# Mutational analysis of a minibinder against a Megamonas gp53-like domain

The binder covers a surface made largely of β-strands, rich in aromatic and aliphatic side chains and bordered by loops. This surface belongs to the target, a gp53-like domain-containing protein from Megamonas, of which the sequence below may be a single domain. The binder is a helical miniprotein of 64 residues.

Target: MRHRTTFIHSSSGNNLGEFNYNEKGYYWKLPNGLIFQWGYIKAEHGAGHGTDYVEFPISFTNKAIMGTGNVSNSTTGLDYNSGGVDNLTTKGMKISCDNPGAYWLAIGN

Starting design: MSEERPFERIKSYADLIEALHELSEGYESDPEEFERRLEEFLEVLEEIAEDEDSELGRFLREAA

In silico complex, binder last:
């Protein structure tokens, strides 16, 4: 099945932007021009931690502004959750993660 | 006053990550429910962006 873009509008006629997903994760192009991308990346490291490269579901059109990974409210206060992003580009980022994987988020335009 | 918002109130990037992942789980199980939740989530983001005391709100306004 070809990838499809879902356009979502409220009953008031407001544009809710475009939401879709692929094997790399989810993306949402907000009406104001921001793009949120997020997903889960599996990690299979012998030591239980390491780095992995996240390829974004789509490329940001102008700039990747922010990225983060291994952040979870259920693990608030764990240091390795807070320090894990390098090489943030429009196409992806390198994150620090543990087995079994990491939740990640990137925001840009 | 709404009885329920999509997920919890969002104050930080960690809250945002959790809310987005909960939203995507709803998509897999019930696409019609997902559309309602997406609309509610956008309303929450707009409220955050209007809150001048919110650091996340400032980020959302500046990034746009």
């Amino acid at each position: 099945m070809r990838h499809r873009t879902t356009f979502i509008h409220s009953s008031s006629g407001n544009n809710l932007g475009e939401f879709n997903y692929n094997e790399k994760g989810y993306y949402w192009k907000l009406p104001n021009g921001l793009i949120f991308q997020w997903g889960y990346i599996k990690a299979e490291h012998g030591a239980g931690h390491g780095t992995d490269y996240v390829e974004f579901p789509i490329s940001f059109t102008n700039k990747a502004i922010m990225g983060t990974g291994n952040v979870s409210n259920s693990t608030t206060g764990l240091d390795y959750n807070s320090g894990g992003v390098d090489n943030l580009t429009t196409k992806g980022m390198k994150i620090s993660c543990d087995n079994p994987g990491a939740y990640w988020l990137a925001i840009g335009n | 006053m709404s009885e329920e918002r999509p997920f919890e109130r969002i104050k930080s990037y960690a809250d945002l990550i959790e809310a987005l992942h909960e939203l995507s789980e709803g998509y897999e199980s019930d696409p019609e429910e997902f559309e309602r939740r997406l609309e509610e989530f956008l309303e929450v983001l707009e409220e955050i962006a209007e809150d001048e005391d919110s650091e996340l709100g400032r980020f959302l306004r500046e990034a746009a």

In the starting design, helix 1 lies across target Phe36, Trp38, Tyr103 and Leu105. Helix 2 covers target Leu16 and Trp28, and helix 3 reaches target Ile65, Met66 and Ile107. All structures and outcomes come from computational prediction, not from measurement. Each variant is made from the reference, the best design up to that point, and compared with it. Mutations always refer to the binder.

## 1. Positions 14, 16 and 34

Together, A14D, L16Y and F34R are predicted to be severely damaging. In the reference, binder Leu16 packs against target Phe36 and Leu105, binder Phe34 meets target Phe19, and binder Ala14 has no stable contact. The variant cannot be placed reliably on the target. A bulkier residue at 16 or a charge at 34 may disrupt the nonpolar packing, but the mutations cannot be separated.

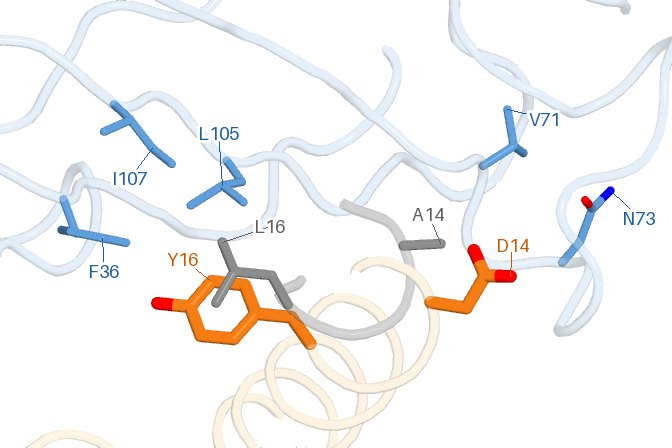
L16Y and A14D near target Phe36, Val71, Asn73, Leu105 and Ile107, with old side chains in gray, new ones in orange and target residues in blue. In every panel, a dashed line is a polar contact in that particular model; a bond that most other predictions lack is treated as absent in the text.

## 2. Positions 14, 45 and 59

The variant carrying A14K, L45M and F59L is predicted to be damaging. Binder Lys14 gains a contact with target Asn70, and binder Leu59 keeps the phenylalanine's partners, target Ile65, Met66 and Ile107. In helix 2, however, Met45 gives up the leucine's packing against target Trp28 and Phe36. That loss is a plausible cause, though it is not isolated.

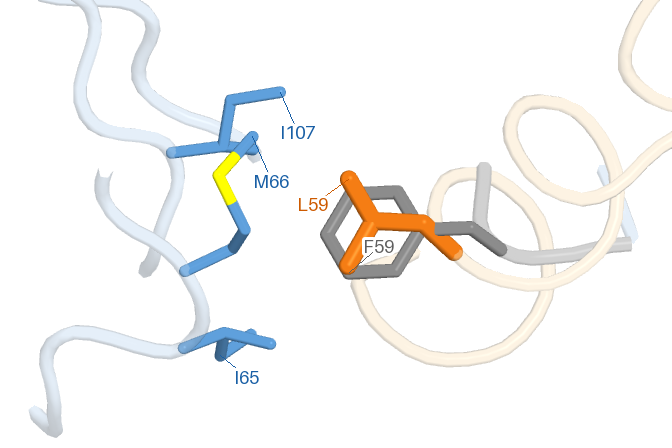
F59L beside target Ile65, Met66 and Ile107.

## 3. Positions 20 and 42

Combining L20R with L42F is predicted to do heavy damage. Binder Leu20 normally rests on target Phe36 and Trp38, and binder Leu42 on target Leu16, Trp28 and Pro31. No dependable binding arrangement emerges for the variant. Both sites are nonpolar, so a buried charge at one or a large ring at the other could be responsible.

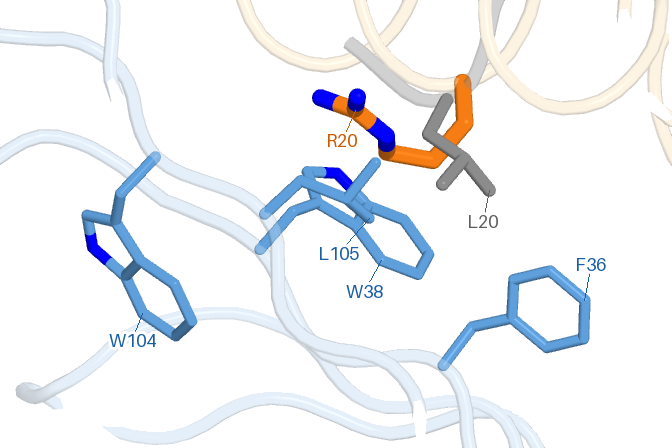
L20R with target Phe36, Trp38, Trp104 and Leu105.

## 4. Positions 20 and 21

The prediction for L20Y with H21M is strongly damaging. Besides replacing binder Leu20, the variant removes binder His21, which lies against target Trp38 and Tyr103 and hydrogen-bonds to the backbone of target Gly39. The modelled placement is too uncertain to show new contacts. Tyrosine may be too large for the space beside target Phe36 and Trp38.

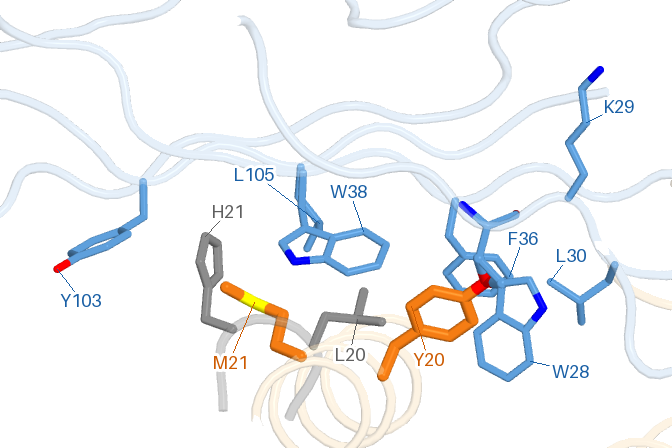
L20Y and H21M near target Trp28, Phe36, Trp38 and Tyr103.

## 5. Positions 34 and 38

F34A and L38A are predicted to be tolerated as a pair. Binder Ala34 no longer reaches target Phe19, but binder Ala38 still touches target Trp28, which also gains a contact from binder Leu23. Neither large side chain in helix 2 appears essential here. With no improvement, the starting design remains the reference.

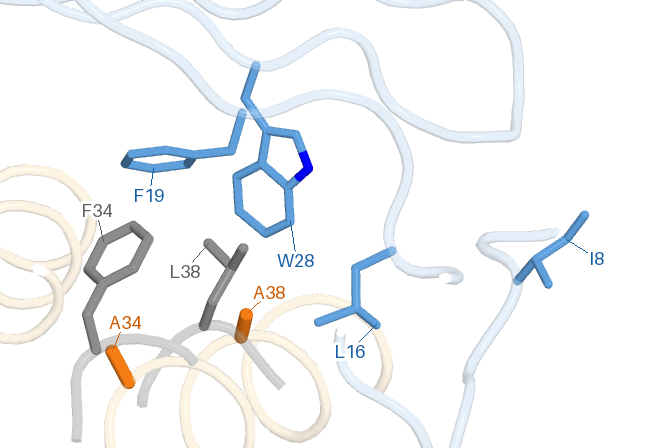
L38A and F34A with target Ile8, Leu16, Phe19 and Trp28.

## 6. Position 17

On its own, I17L is predicted to be advantageous. Leucine preserves the isoleucine's contacts with target Tyr103 and Leu105 and adds target Trp104, while binder Ser24 gains a hydrogen bond to target Trp38. Leucine branches farther from the backbone and generally suits helices better, which may let helix 1 settle more closely on these strands. This variant becomes the reference.

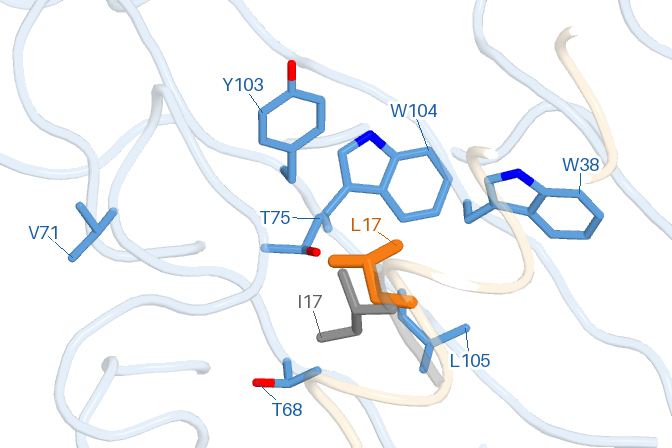
I17L among target Trp38, Tyr103, Trp104 and Leu105.

## 7. Positions 21 and 38

Pairing H21Q with L38A is predicted to be advantageous. In the current reference, binder His21 touches only target Tyr103, and glutamine retains that contact. Binder Ala38 keeps target Trp28 but lets go of target Ile8 and Leu16. Binder Leu23 and Glu35 now reach target Trp28 and Ile8, respectively.

The hydrogen bonds from binder Leu20 and Ser24 to target Trp38 disappear, as does the contact of binder Leu45 with target Trp28. These exchanges do not clearly explain the gain. Both mutations are carried forward.

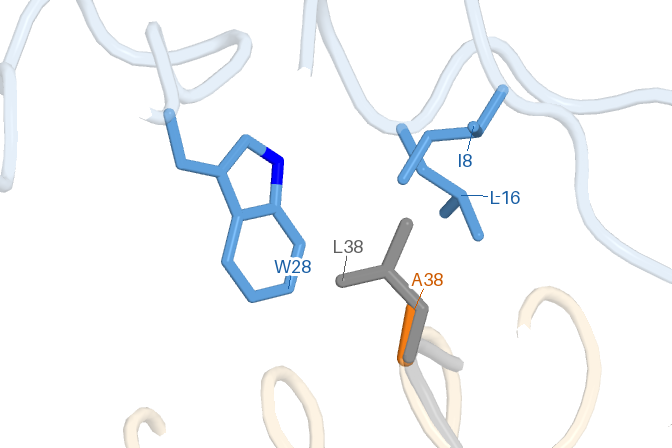
L38A beside target Ile8, Leu16 and Trp28.

## 8. Positions 13, 34 and 42

Y13L, F34A and L42S together are predicted to be highly damaging. Binder Leu13 keeps the tyrosine's contact with target Met66 and adds target Leu105. Binder Ala34 loses target Ile8 and Phe19, and binder Tyr27 and Glu28 part from target Tyr21. Binder Ser42 only grazes target Leu16 and Trp28, whereas leucine packed against both and against target Leu30. Since F34A was tolerated in variant 5, the small, polar serine is a likely contributor.

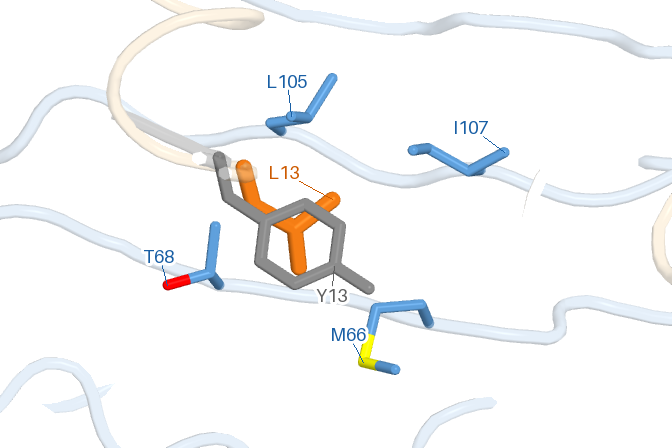
Y13L with target Met66, Thr68, Leu105 and Ile107.

## 9. Positions 17 and 41

The L17Q and F41Y variant is predicted to be damaging. Binder Gln17 hydrogen-bonds to target Asn70 and the backbone of target Tyr103, but loses the leucine's packing with target Trp38 and Trp104. Binder Tyr41 keeps target Trp28 and loses target Phe36. The new hydrogen bonds apparently do not repay the lost nonpolar contact, perhaps because polar groups must shed water to form them.

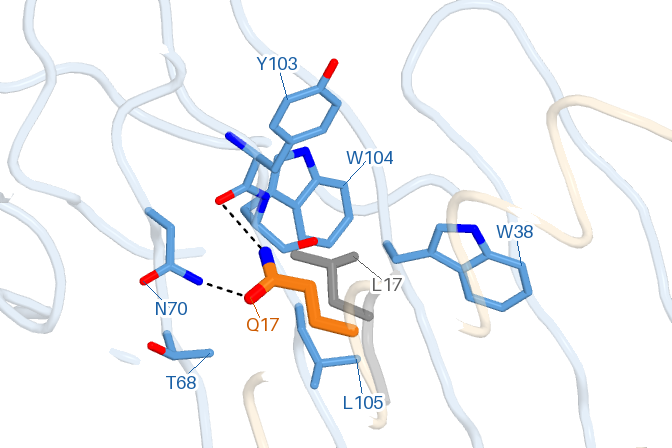
L17Q near target Trp38, Asn70, Tyr103, Trp104 and Leu105.

## 10. Positions 20 and 38

Introducing L20F and A38D is predicted to be severely damaging. Binder Phe20 stays on target Phe36 and Trp38 but exchanges target Trp28 for Leu105. Binder Asp38 brings a negative charge against the ring of target Trp28, where alanine sat. The binder shifts, and its Leu16 and Leu17 lose target Phe36 and Trp38, respectively. Either the added bulk or the poorly accommodated charge could cause this.

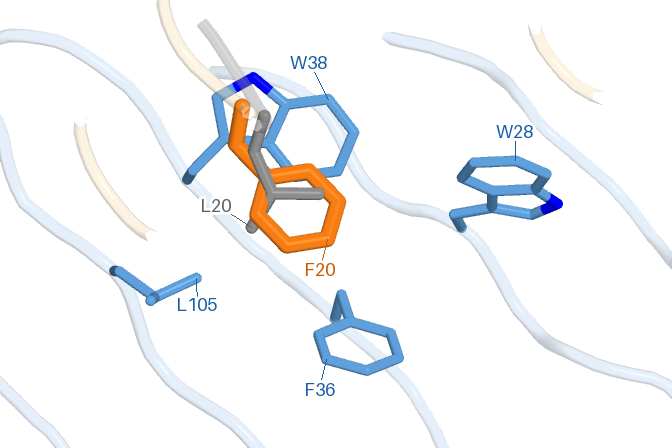
L20F among target Trp28, Phe36, Trp38 and Leu105.

## 11. Positions 35, 41 and 63

E35R, F41M and A63V are predicted to be tolerated in combination. Binder Arg35 loses the glutamate's contact with target Ile8 and only brushes target His9 and Leu16. Binder Met41 retains target Trp28 but not Phe36. In helix 3, Val63 packs against target Leu34 and Ile65, which alanine scarcely reached. Gains and losses may cancel, and the reference is unchanged.

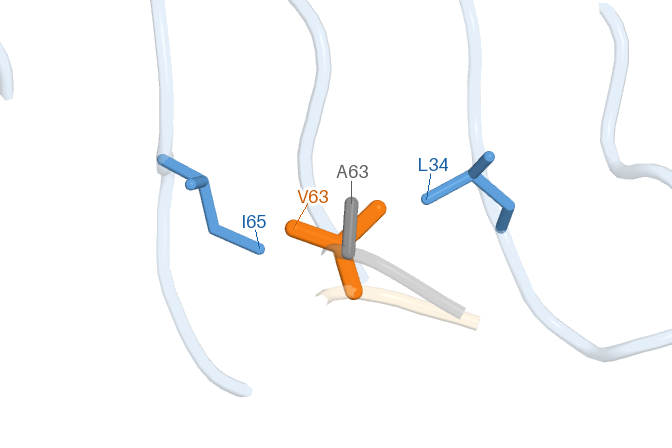
A63V beside target Leu34 and Ile65.

## 12. Position 42

The single mutation L42K is predicted to be very damaging. Binder Leu42 sits against target Leu16, Trp28 and Leu30, whereas lysine makes only glancing contact with target Asn15 and Leu16. The binder moves, and its Glu28 and Glu39 lose target Tyr21 and Ser10. This hydrophobic pocket offers no partner for a positive charge, which probably explains why lysine does not fill it.

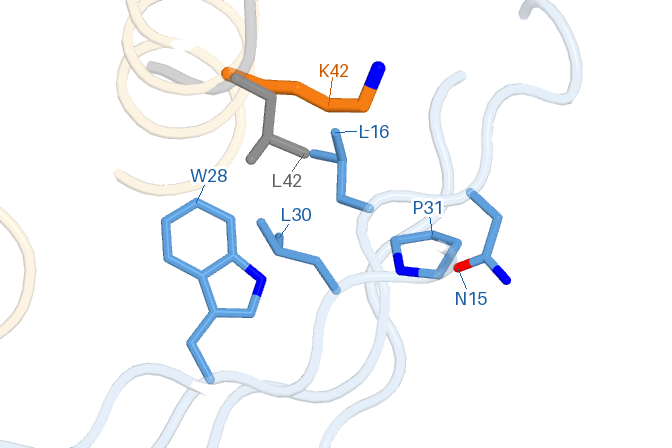
L42K with target Asn15, Leu16, Trp28, Leu30 and Pro31.

## 13. Positions 17, 21 and 42

The combined effect of L17A, Q21I and L42V is predicted to be damaging. Binder Ala17 touches target Val71 and Leu105 but no longer reaches target Trp38, Tyr103 or Trp104. Binder Ile21 meets target Tyr103 as glutamine did, and binder Val42 keeps only target Trp28. The shorter side chains at 17 and 42 probably leave their sites underfilled.

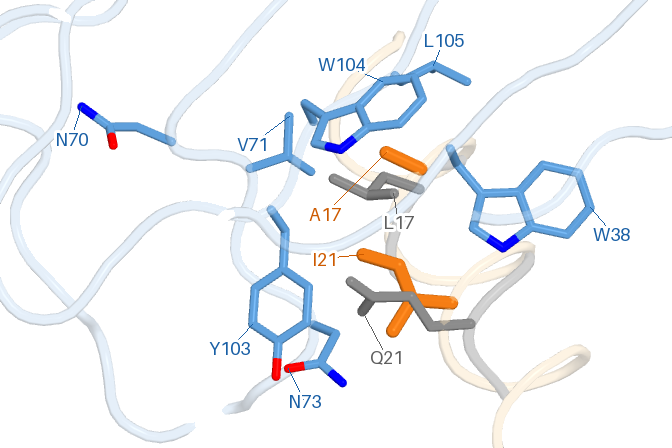
L17A and Q21I near target Trp38, Val71, Tyr103, Trp104 and Leu105.

## 14. Positions 24 and 29

S24M with S29Y is predicted to be strongly damaging. Binder Met24 adds target Phe19 to the serine's contacts with target Tyr26 and Trp38, while binder position 29 has no stable contact before or after. Binder Glu28 loses target Tyr21, and binder Glu35 loses target Ile8. Methionine may crowd the surrounding aromatic rings, although an effect of the tyrosine cannot be excluded.

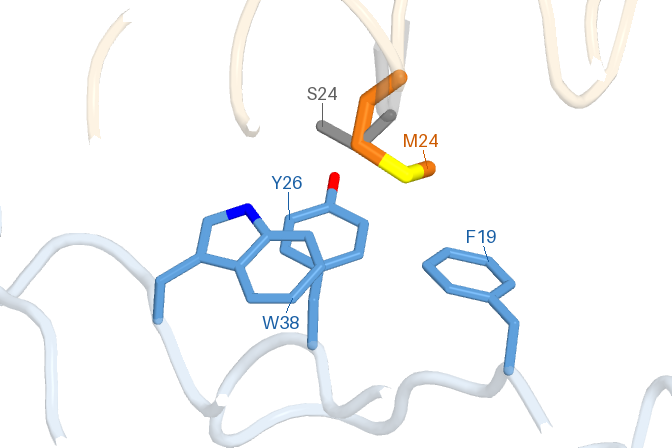
S24M beside target Phe19, Tyr26 and Trp38.

## 15. Positions 20 and 21

Severe damage is predicted for L20W with Q21W. In the reference, binder Leu20 fits against target Trp28, Phe36 and Trp38, and binder Gln21 touches target Tyr103. The variant has no credible modelled position on the target. Adjacent tryptophans are probably too bulky for this face of helix 1, in line with the other enlargements at position 20.

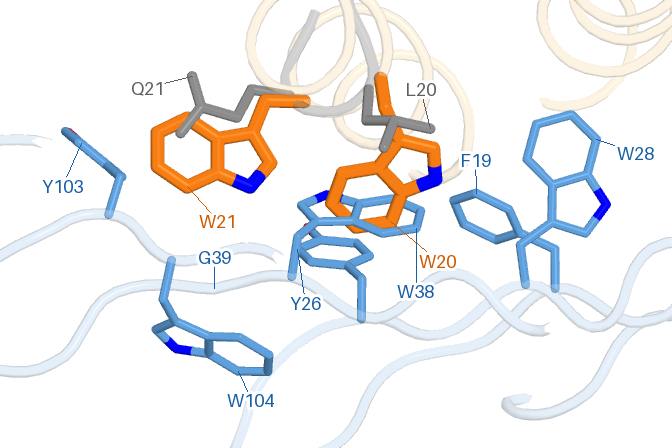
L20W and Q21W, with the variant overlaid on the reference's pose, near target Trp28, Trp38, Gly39 and Tyr103.

## 16. Position 59

F59I alone is predicted to be tolerated. Isoleucine retains target Ile65 and Ile107 but loses Met66. Nearby, binder Leu60 gains target Phe36 and binder Ala63 gains target Gly108. An aromatic ring seems unnecessary at this position in helix 3, but the mutation brings no clear benefit and the reference stands.

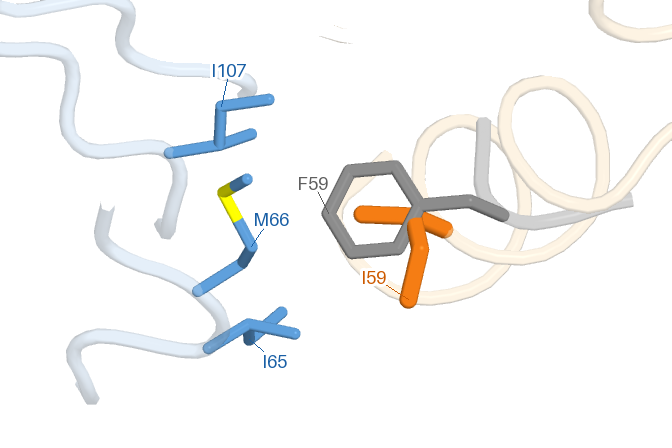
F59I with target Ile65, Met66 and Ile107.

## 17. Positions 24, 41 and 59

Together, S24A, F41M and F59I are predicted to be advantageous. Binder Ala24 keeps target Tyr26 and loses Trp38, while binder Met41 and Ile59 behave as in variants 11 and 16. Binder Tyr13, Leu23 and Leu60 gain target Ile107, Phe19 and Phe36, respectively.

Smaller side chains may allow their neighbors to approach the target. S24A is the only mutation not seen before, but the benefit may depend on the combination. All three enter the reference.

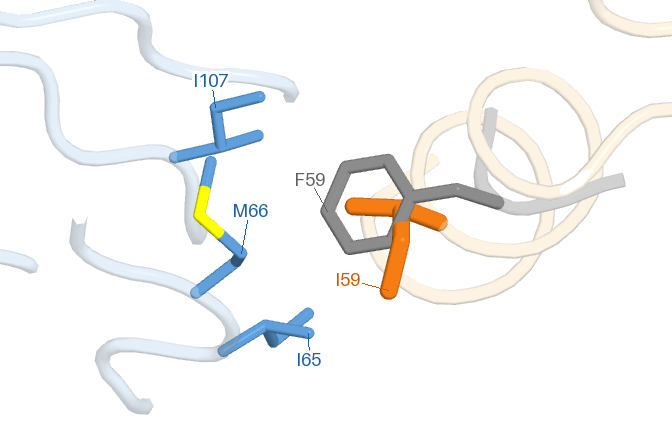
F59I beside target Ile65, Met66 and Ile107.

## 18. Position 63

By itself, A63L is predicted to be damaging. Leucine keeps the alanine's contacts with target Leu34 and Gly108 and its backbone hydrogen bond to target Asn109, and adds packing with target Ile65, Ile107 and Asn109. However, binder Ile59 loses target Ile107, binder Glu62 loses target Ile65, and binder Leu23 loses target Phe19. Leucine may displace its neighbors in a way that the smaller valine, tolerated within variant 11, does not.

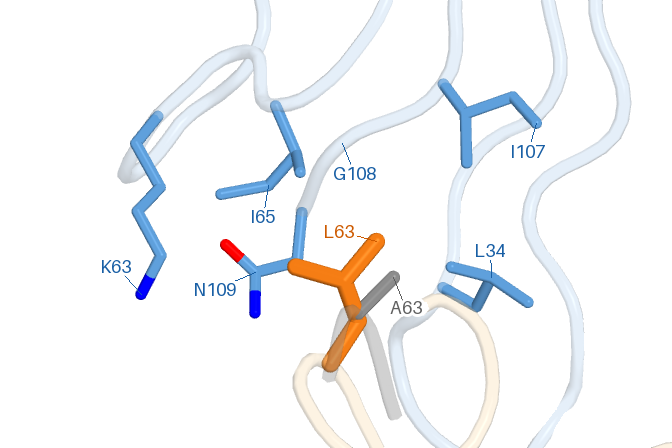
A63L among target Leu34, Lys63, Ile65, Ile107, Gly108 and Asn109.

## 19. Positions 26, 42 and 47

The variant with G26I, L42I and E47R is predicted to be advantageous. Binder Ile42 keeps target Trp28 and Leu30 and trades target Leu16 for Phe7. The binder shifts, so that its Glu46 also meets target Phe7 and its Glu28 hydrogen-bonds to target Tyr26 instead of Tyr21.

Binder positions 26 and 47 make no stable target contact before or after, though replacing glycine could stabilize helix 1. No single mutation can be credited, and all three are kept.

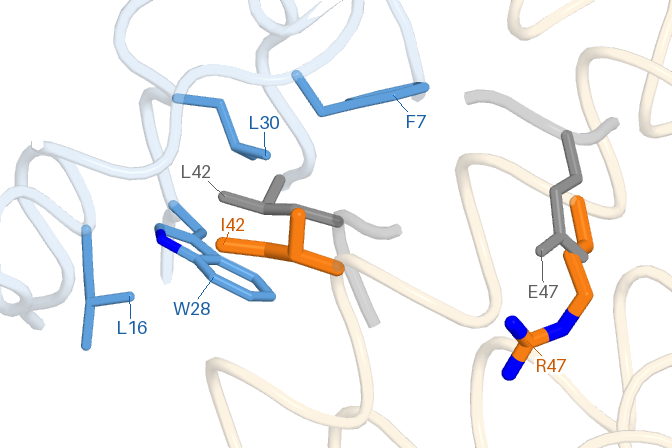
L42I and E47R, shown with target Phe7, Leu16, Trp28 and Leu30.

## Final design and requirements of the target

Variant 19 is the best design overall. It carries I17L, H21Q, S24A, G26I, L38A, F41M, L42I, E47R and F59I, and is predicted to be far better than the starting design, with a confidently modelled interface.

Final design: MSEERPFERIKSYADLLEALQELAEIYESDPEEFERRAEEMIEVLERIAEDEDSELGRILREAA

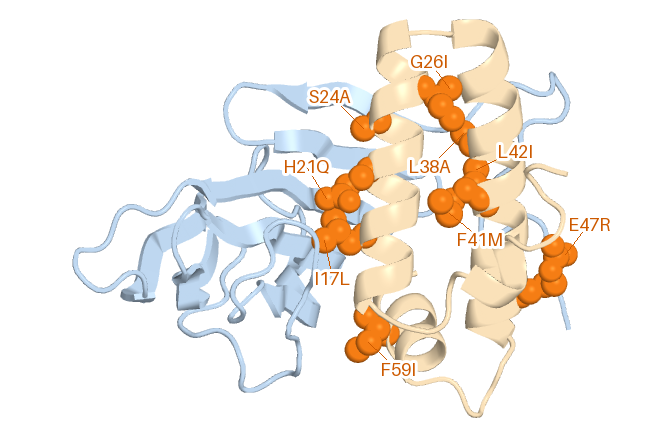
The final complex, with the target in pale blue, the binder in pale orange and the side chains that differ from the start as orange spheres.

The predictions favor medium-sized aliphatic side chains against the target's aromatic core. On the binder, this means Leu17 against target Trp38, Tyr103 and Leu105, and Leu20 against target Trp28, Phe36 and Trp38. Position 42 suits leucine or isoleucine, facing target Trp28 and Leu30. Binder Leu16 and Leu45 add packing on target Phe36.

Around this core, the favored design has alanine at binder positions 24, 38 and 63 and needs no aromatic ring at 41 or 59. Binder Tyr13 covers target Met66, Leu105 and Ile107. Polar interactions lie at the rim, where binder Tyr27, Glu28 and Glu39 hydrogen-bond to the target's Phe19 backbone, Tyr26 and His9, and binder Glu62 forms a salt bridge with target Lys63.

The predictions argue most directly against lysine at binder position 42 and leucine at 63. Combined mutations also suggest avoiding large or charged residues at 20, bulk at 24, charge at 38, and short or polar residues at 17 and 42. Extra contacts at one position are not favored when they cost the packing around it.